# Designing a Minibinder Against a Retrotransposon Gag Domain

## The Target and Its Site

The target is a retrotransposon gag domain-containing protein from *Buddleja alternifolia*; the chain used may be one domain of it. Gag proteins assemble into the particles that package a retrotransposon's RNA. Every structure and every binding effect described here was computed, not measured in a laboratory.

Target sequence: MQNFEFHFASKRKYAKSITHLFGIRQKDDENLRSFVDHFNDEALDVQGLTNEIKINLMINVLKMGPFANALIRGRPFDMEKLMVVAQKYIYVEEINELKREGRRVQKQLKDKAPETNQS

The site is mostly helical. Ile18, Phe22, Ile53, Leu57 and Ile72 offer greasy surface, Asn56 and Asn60 offer polar groups, and Arg25, Arg73, Arg75 and Glu52 add charge. The binder is a 93-residue helical minibinder that met this surface mainly through its helix 2, with support from helix 4.

Starting binder sequence: MDALEEIKEIYEEYKEKVEEYGSEEARLNFDRHFWLFLAFGEHDEELAEKILEAIERRIEEKGYGDPLSFAYDMQDIQKEVAKALEEEEEEEQ

Each mutant below was compared with the incumbent, the best design so far.

## Helix 2 Opposite Ile53 and Arg75

The first mutant combined two changes in helix 2, Trp35 to Asn and Phe40 to Leu. Trp35 had rested on the target's Ile72 and Arg75, and Phe40 on its Ile18, Phe22 and Ile53. The mutant came out ahead in the prediction and became the incumbent. Asn35 only grazed Asn56, while Leu40 kept Ile53 alone. Contacts were lost overall, so they do not explain the gain, nor can it be assigned to either change.

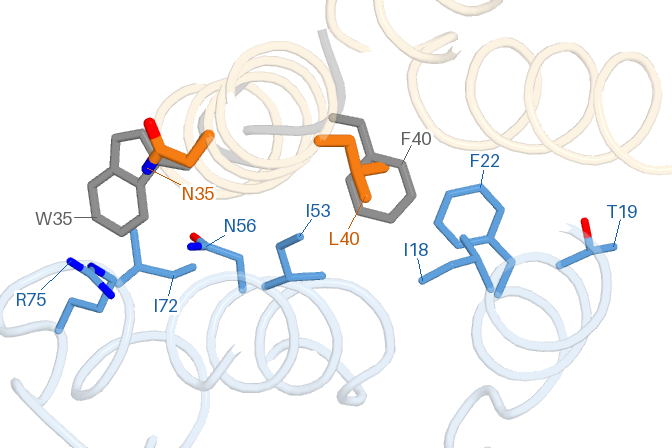
Binder changes Trp35 to Asn and Phe40 to Leu, with old side chains in gray, new ones in orange and target residues, including Ile18, Phe22, Ile53 and Arg75, in blue. Only one of the repeated predictions is pictured each time, with dashes for its possible hydrogen bonds; the text follows the consensus of the predictions, so the two can differ.

## The Arg25 Edge and the Ile59–Met64 Stretch

The next mutant carried Gln75 to Asn and Val81 to Glu, both in helix 4. Gln75 had lain against the target's Arg25; Val81 had no steady contact. This mutant was predicted to bind more weakly, and the incumbent stayed. Asn75 hardly met Arg25, perhaps because its side chain is shorter, and Glu81 gained no contact. The two effects were not separated.

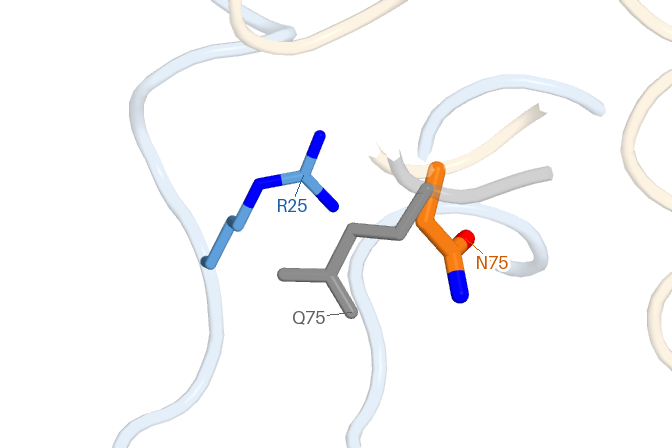
Binder change Gln75 to Asn beside the target's Arg25.

Another mutant joined Arg32 to Gln in helix 2 with Ala82 to Gly in helix 4. Arg32 had hydrogen-bonded to the backbone of the target's Ile59, Asn60 and Leu62 while lying against Ile59, Asn60, Met64 and Ile72; Ala82 had touched Phe22. The mutant fell far behind in the prediction and was dropped. The model gave no trustworthy bound arrangement, so new contacts could not be read. Gln is shorter than Arg and uncharged, which may have cost part of that network.

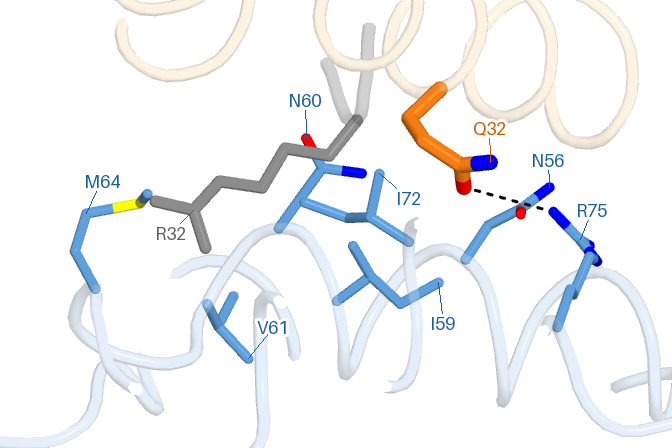
Binder change Arg32 to Gln near the target's Ile59, Asn60, Met64 and Ile72.

Asn29 to Trp in helix 2 was then paired with Glu46 to Asp in helix 3. Asn29 had sat against the target's Met64, and Glu46 had no lasting partner. The prediction put this mutant far behind, again without a reliable bound arrangement, and the incumbent was kept. Trp is much bulkier than Asn and may not have fitted, though the pairing leaves this unproven.

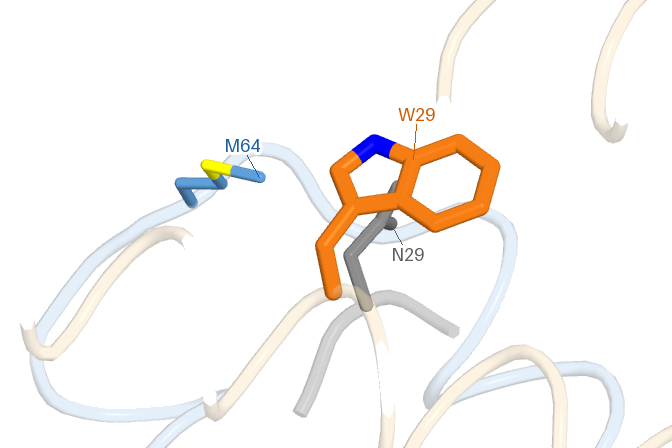
Binder change Asn29 to Trp beside the target's Met64.

## Around Phe22 and Asn60

The following mutant changed Leu40 to Val in helix 2 and Gln78 to Lys in helix 4. Leu40 had touched the target's Ile53, and Gln78 had hydrogen-bonded to Asn60. The pair was predicted to bind more tightly and replaced the incumbent. Lys78 kept the hydrogen bond to Asn60 and also lay along Phe22 and Asn60, as its longer side chain might allow. Val40 now met Ile18. Binder residues His33 and Leu47 gained contacts with Asn60 and Ile18, while Asn29 lost Met64 and Ala82 lost Phe22.

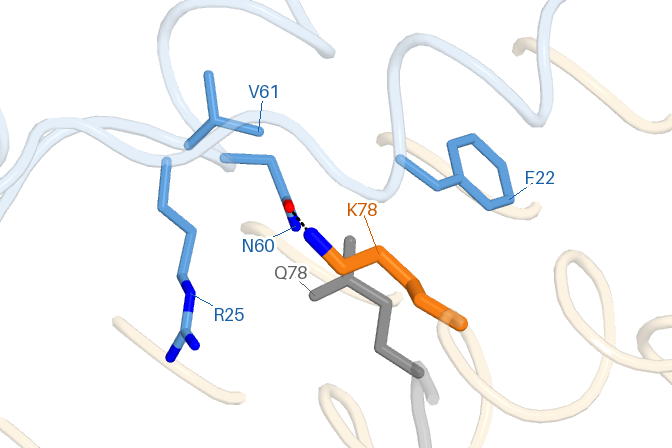
Binder change Gln78 to Lys near the target's Phe22, Arg25, Asn60 and Val61.

Two neighbors in helix 2 changed next, Asn35 to Ser and Leu36 to Asn. Asn35 had made only marginal contact with the target's Asn56 and Arg75, whereas Leu36 had nestled among Phe22, Asn56, Leu57 and Asn60. The mutant dropped far behind in the prediction, with no dependable bound arrangement, and was set aside. A polar Asn probably suits the greasy surface of Phe22 and Leu57 less well than Leu does.

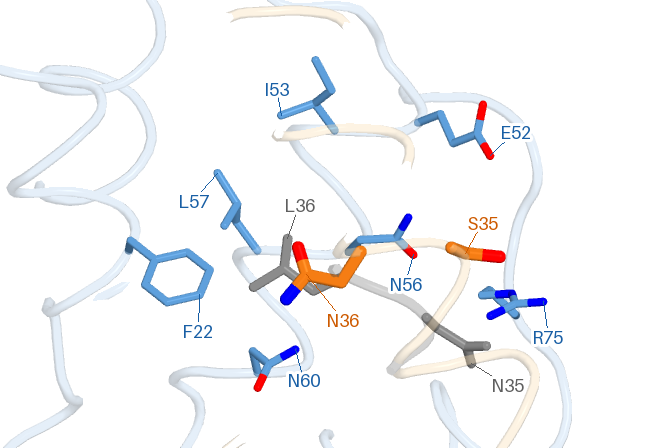
Binder changes Asn35 to Ser and Leu36 to Asn, with the target's Phe22, Asn56, Leu57 and Asn60 among the residues drawn.

A further mutant placed Arg at 35 in place of Asn, and Met at 78 in place of Lys. Asn35 still had only its marginal contacts, while Lys78 touched the target's Phe22 and Asn60 and hydrogen-bonded to Asn60. The result was behind the incumbent in the prediction, so neither change was kept. Met78 held Phe22 but lost Asn60, consistent with its inability to replace the hydrogen bond from Lys. Arg35 lay against Arg75, which carries the same charge.

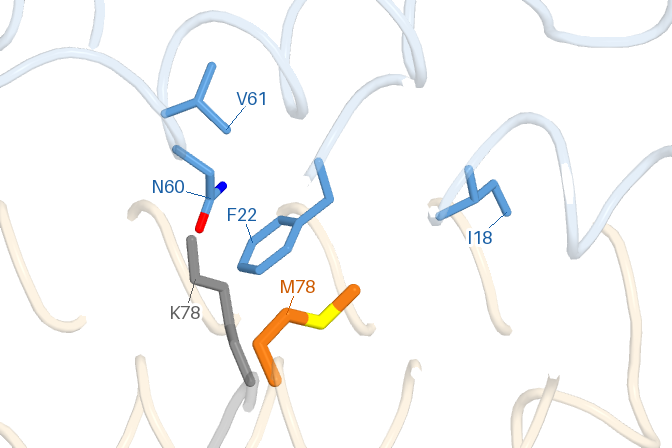
Binder change Lys78 to Met near the target's Ile18, Phe22, Asn60 and Val61.

## Arg32 and the Ile59–Leu62 Backbone

Arg32 to Trp was tried with Val81 to Thr. Arg32 still made its hydrogen bonds to the backbone of the target's Ile59, Asn60 and Leu62; Val81 just brushed Thr19. This mutant was predicted to bind far more weakly, and the incumbent remained. No trustworthy arrangement was modelled. Trp is large and aromatic but lacks Arg's charge and most of its hydrogen-bonding capacity, a likely handicap here.

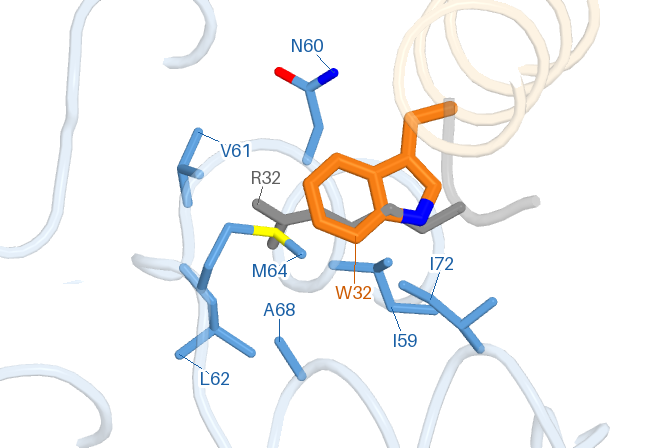
Binder change Arg32 to Trp near the target's Ile59, Asn60, Leu62, Met64 and Ile72.

Helix 2 then received Glu24 to Leu and Arg32 to Glu together. Glu24 had formed a salt bridge with the target's Arg73, and Arg32 had its usual network. In the prediction the mutant came out far behind, without a reliable arrangement, and was discarded. Leu cannot form a salt bridge, and Glu reverses the charge at 32; either could have contributed.

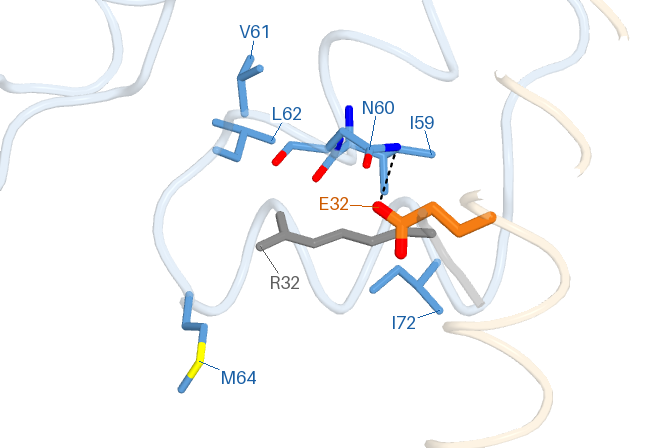
Binder change Arg32 to Glu near the target's Ile59, Asn60, Leu62, Met64 and Ile72.

## The Charged Rim: Glu52, Arg75 and Arg25

The next mutant brought Asn35 to Arg together with Glu42 to Arg, both in helix 2. Asn35 had barely met the target's Asn56 and Arg75; Glu42 had sat close to Glu52, negative beside negative. The mutant came out ahead in the prediction and became the incumbent. Arg42 formed a salt bridge with Glu52, a plausible source of the gain. Arg35 rested on the like-charged Arg75, which the binder's Asp31 now also engaged in a salt bridge. Ala39 gained Ile53, Lys78 gained a hydrogen bond to the backbone of Phe22, and Leu47 lost Ile18.

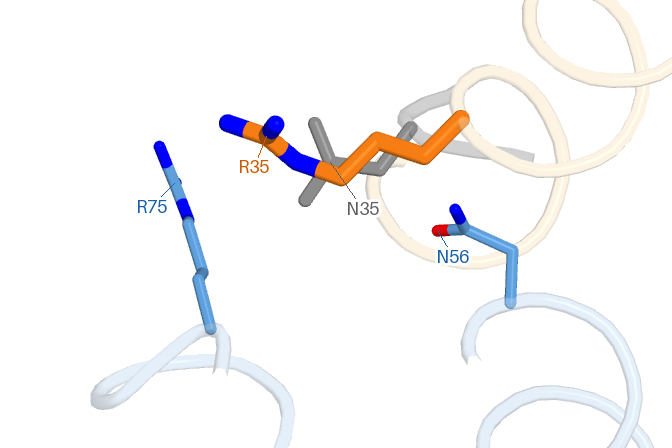
Binder change Asn35 to Arg beside the target's Asn56 and Arg75.

Asp2 to Ser, in a loop, was combined with Gln75 to Asp. Asp2 had no steady contact, while Gln75 hydrogen-bonded to the target's Arg25. The mutant came out level in the prediction, and the incumbent was retained. Asp75 made no steady contact despite its opposite charge to Arg25. Elsewhere, the binder's Asp44 gained a salt bridge with Lys11, but Asp31 lost Arg75 and His33 lost its hydrogen bond to Asn60. These shifts may have offset one another.

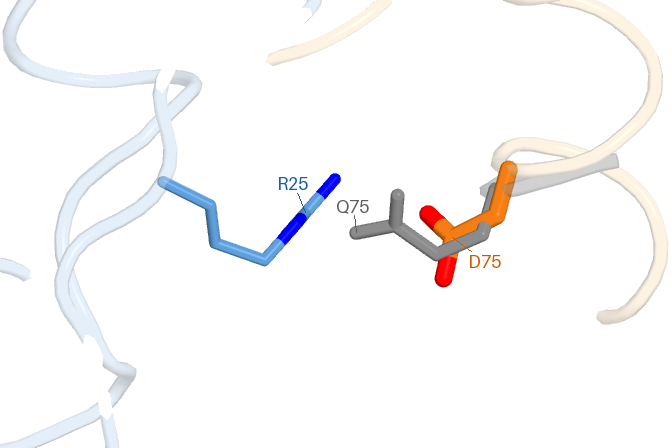
Binder change Gln75 to Asp beside the target's Arg25.

Arg35 to Asn came next, with His43 to Gln. Arg35 had lain on the target's Arg75, and His43 had hydrogen-bonded to Tyr14 while touching Tyr14, Thr50 and Ile53. Predicted binding was about the same, and the incumbent stayed. Gln43 kept Thr50 and Ile53 but lost Tyr14; Asn35 returned to marginal contact. The binder's Glu46 gained a salt bridge with Arg12 as Asp31 lost its own with Arg75, a possible trade.

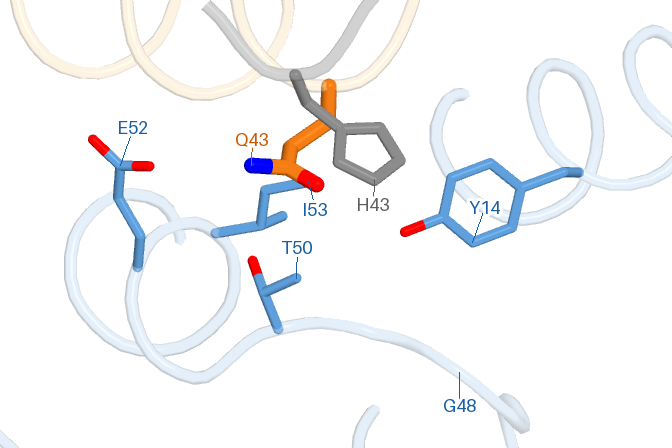
Binder change His43 to Gln near the target's Tyr14, Gly48, Thr50, Glu52 and Ile53.

## Helix 2 Against Ile53 and Asn56

Asn29 to Gly and Ala39 to Met were introduced together. Asn29 had only skimmed the target's Met64, while Ala39 had fitted against Glu52, Ile53 and Asn56. The mutant was far behind in the prediction and was not carried forward. Gly29 had no steady contact, and Met39 lost Asn56. Contacts from Asp31, His33 and His43 to Arg75, Asn60 and Thr50 also disappeared. The larger Met may have disturbed a close fit, but Gly, which tends to loosen helices, could equally be to blame.

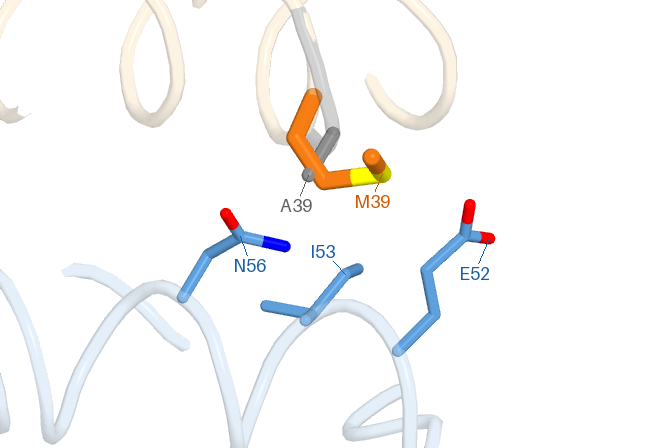
Binder change Ala39 to Met near the target's Glu52, Ile53 and Asn56.

Arg35 to Thr was then joined by Val81 to Met. Arg35 had rested on the target's Arg75, and Val81 had just reached Phe22. This mutant, too, was predicted to bind far more weakly, and the incumbent held. The binder settled in a different position, where Thr35 hydrogen-bonded to Asn56 and touched Leu57, while Met81 had no steady contact. With the whole arrangement shifted, these local contacts do not explain the loss.

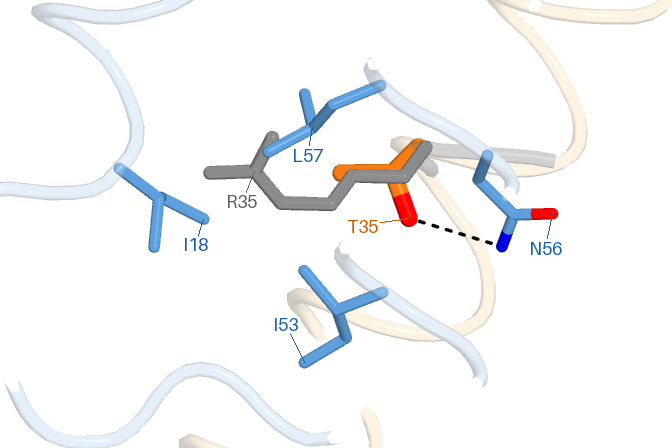
Binder change Arg35 to Thr near the target's Ile18, Ile53, Asn56 and Leu57, with the old binder laid onto the new position.

## From Ile59 to Ile72, and Beside Ile53

Arg32 to Met was paired with Glu86 to Ser in helix 4. Arg32 had its hydrogen bonds to the target's Ile59, Asn60 and Leu62, and Glu86 both touched and hydrogen-bonded to Thr19. The prediction placed the mutant far behind, leaving the incumbent in place. Met32 kept greasy contact with Ile59 and Ile72 but none of the hydrogen bonds, which its side chain is poorly suited to make. Ser86 kept its hydrogen bond to Thr19.

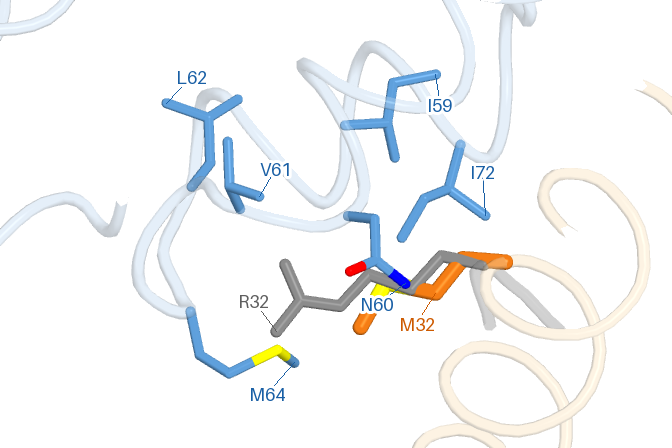
Binder change Arg32 to Met near the target's Ile59, Asn60, Leu62, Met64 and Ile72.

Val40 to Leu was tested with Gln75 to Asp. Val40 had touched the target's Ile53, and Gln75 had hydrogen-bonded to Arg25. The mutant was level with the incumbent in the prediction and did not replace it. Leu40 reached both Ile18 and Ile53, but Asp75 lost Arg25, and His33 and His43 lost contacts with Asn60 and Thr50. The greasy gain may have been balanced by these losses.

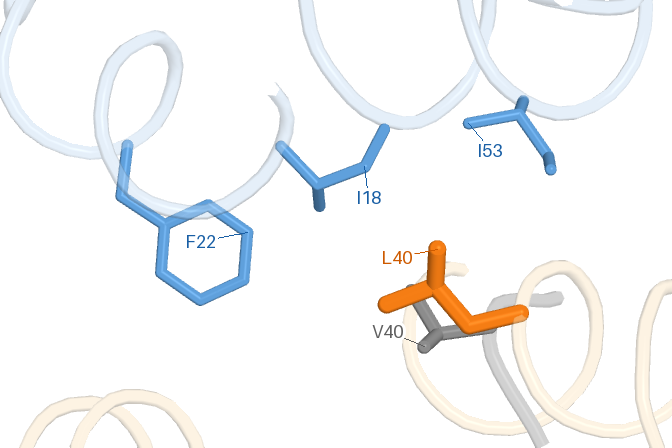
Binder change Val40 to Leu near the target's Ile18, Phe22 and Ile53.

## The Final Design

The overall best was the mutant that introduced Arg35 and Arg42. It differed from the starting binder by Trp35 to Arg, Phe40 to Val, Glu42 to Arg and Gln78 to Lys, and was predicted to bind far more tightly.

Final binder sequence: MDALEEIKEIYEEYKEKVEEYGSEEARLNFDRHFRLFLAVGRHDEELAEKILEAIERRIEEKGYGDPLSFAYDMQDIKKEVAKALEEEEEEEQ

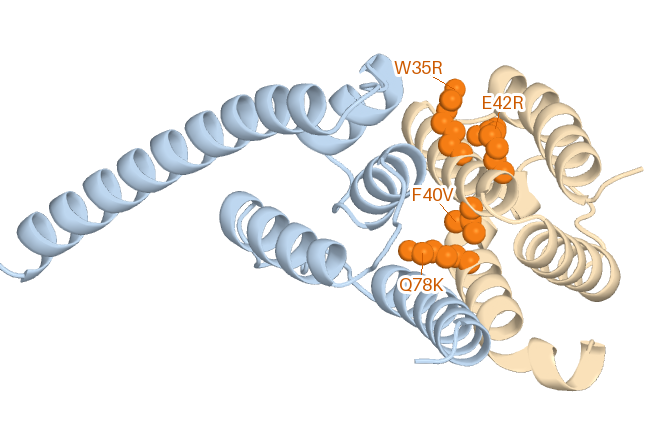
The whole final complex, with the target in pale blue, the binder in pale orange and the side chains that differ from the start as orange spheres.

## What This Target Wants From a Binder

The predictions most consistently favored Arg at position 32, facing the backbone of the target's Ile59, Asn60 and Leu62. Gln, Trp, Glu and Met all fell far behind there, though each arrived with a second change. A long, positively charged side chain able to hydrogen-bond appears to suit this spot.

Around Phe22, the predictions favored a greasy Leu at 36 and a long Lys at 78 that also reached Asn60. Polar Asn at 36 and Met at 78 both appeared in losing pairs. At 40, modest greasy side chains suited Ile18 and Ile53: Leu and Val each appeared in a mutant that came out ahead, and returning from Val to Leu made little difference.

Charge matching was the other theme. Arg42 opposite Glu52 was favored over Glu, and Glu24 opposite Arg73 seemed worth keeping, although both rest on paired changes. Position 35 was less clear: Arg and Asn came out about level when exchanged alongside a change at 43, while Ser and Thr appeared only in mutants that fell far behind. At 75, replacing Gln with Asp was tolerated twice, so its hydrogen bond to Arg25 seemed dispensable.

The predictions advised against Trp or Gly at 29 and Met at 39, with the cause uncertain because each came with a partner. The broad advice they favor is to protect Arg32 and the greasy contacts around Phe22, place opposite charges across from Glu52 and Arg73, and change one position at a time where a clear lesson is wanted.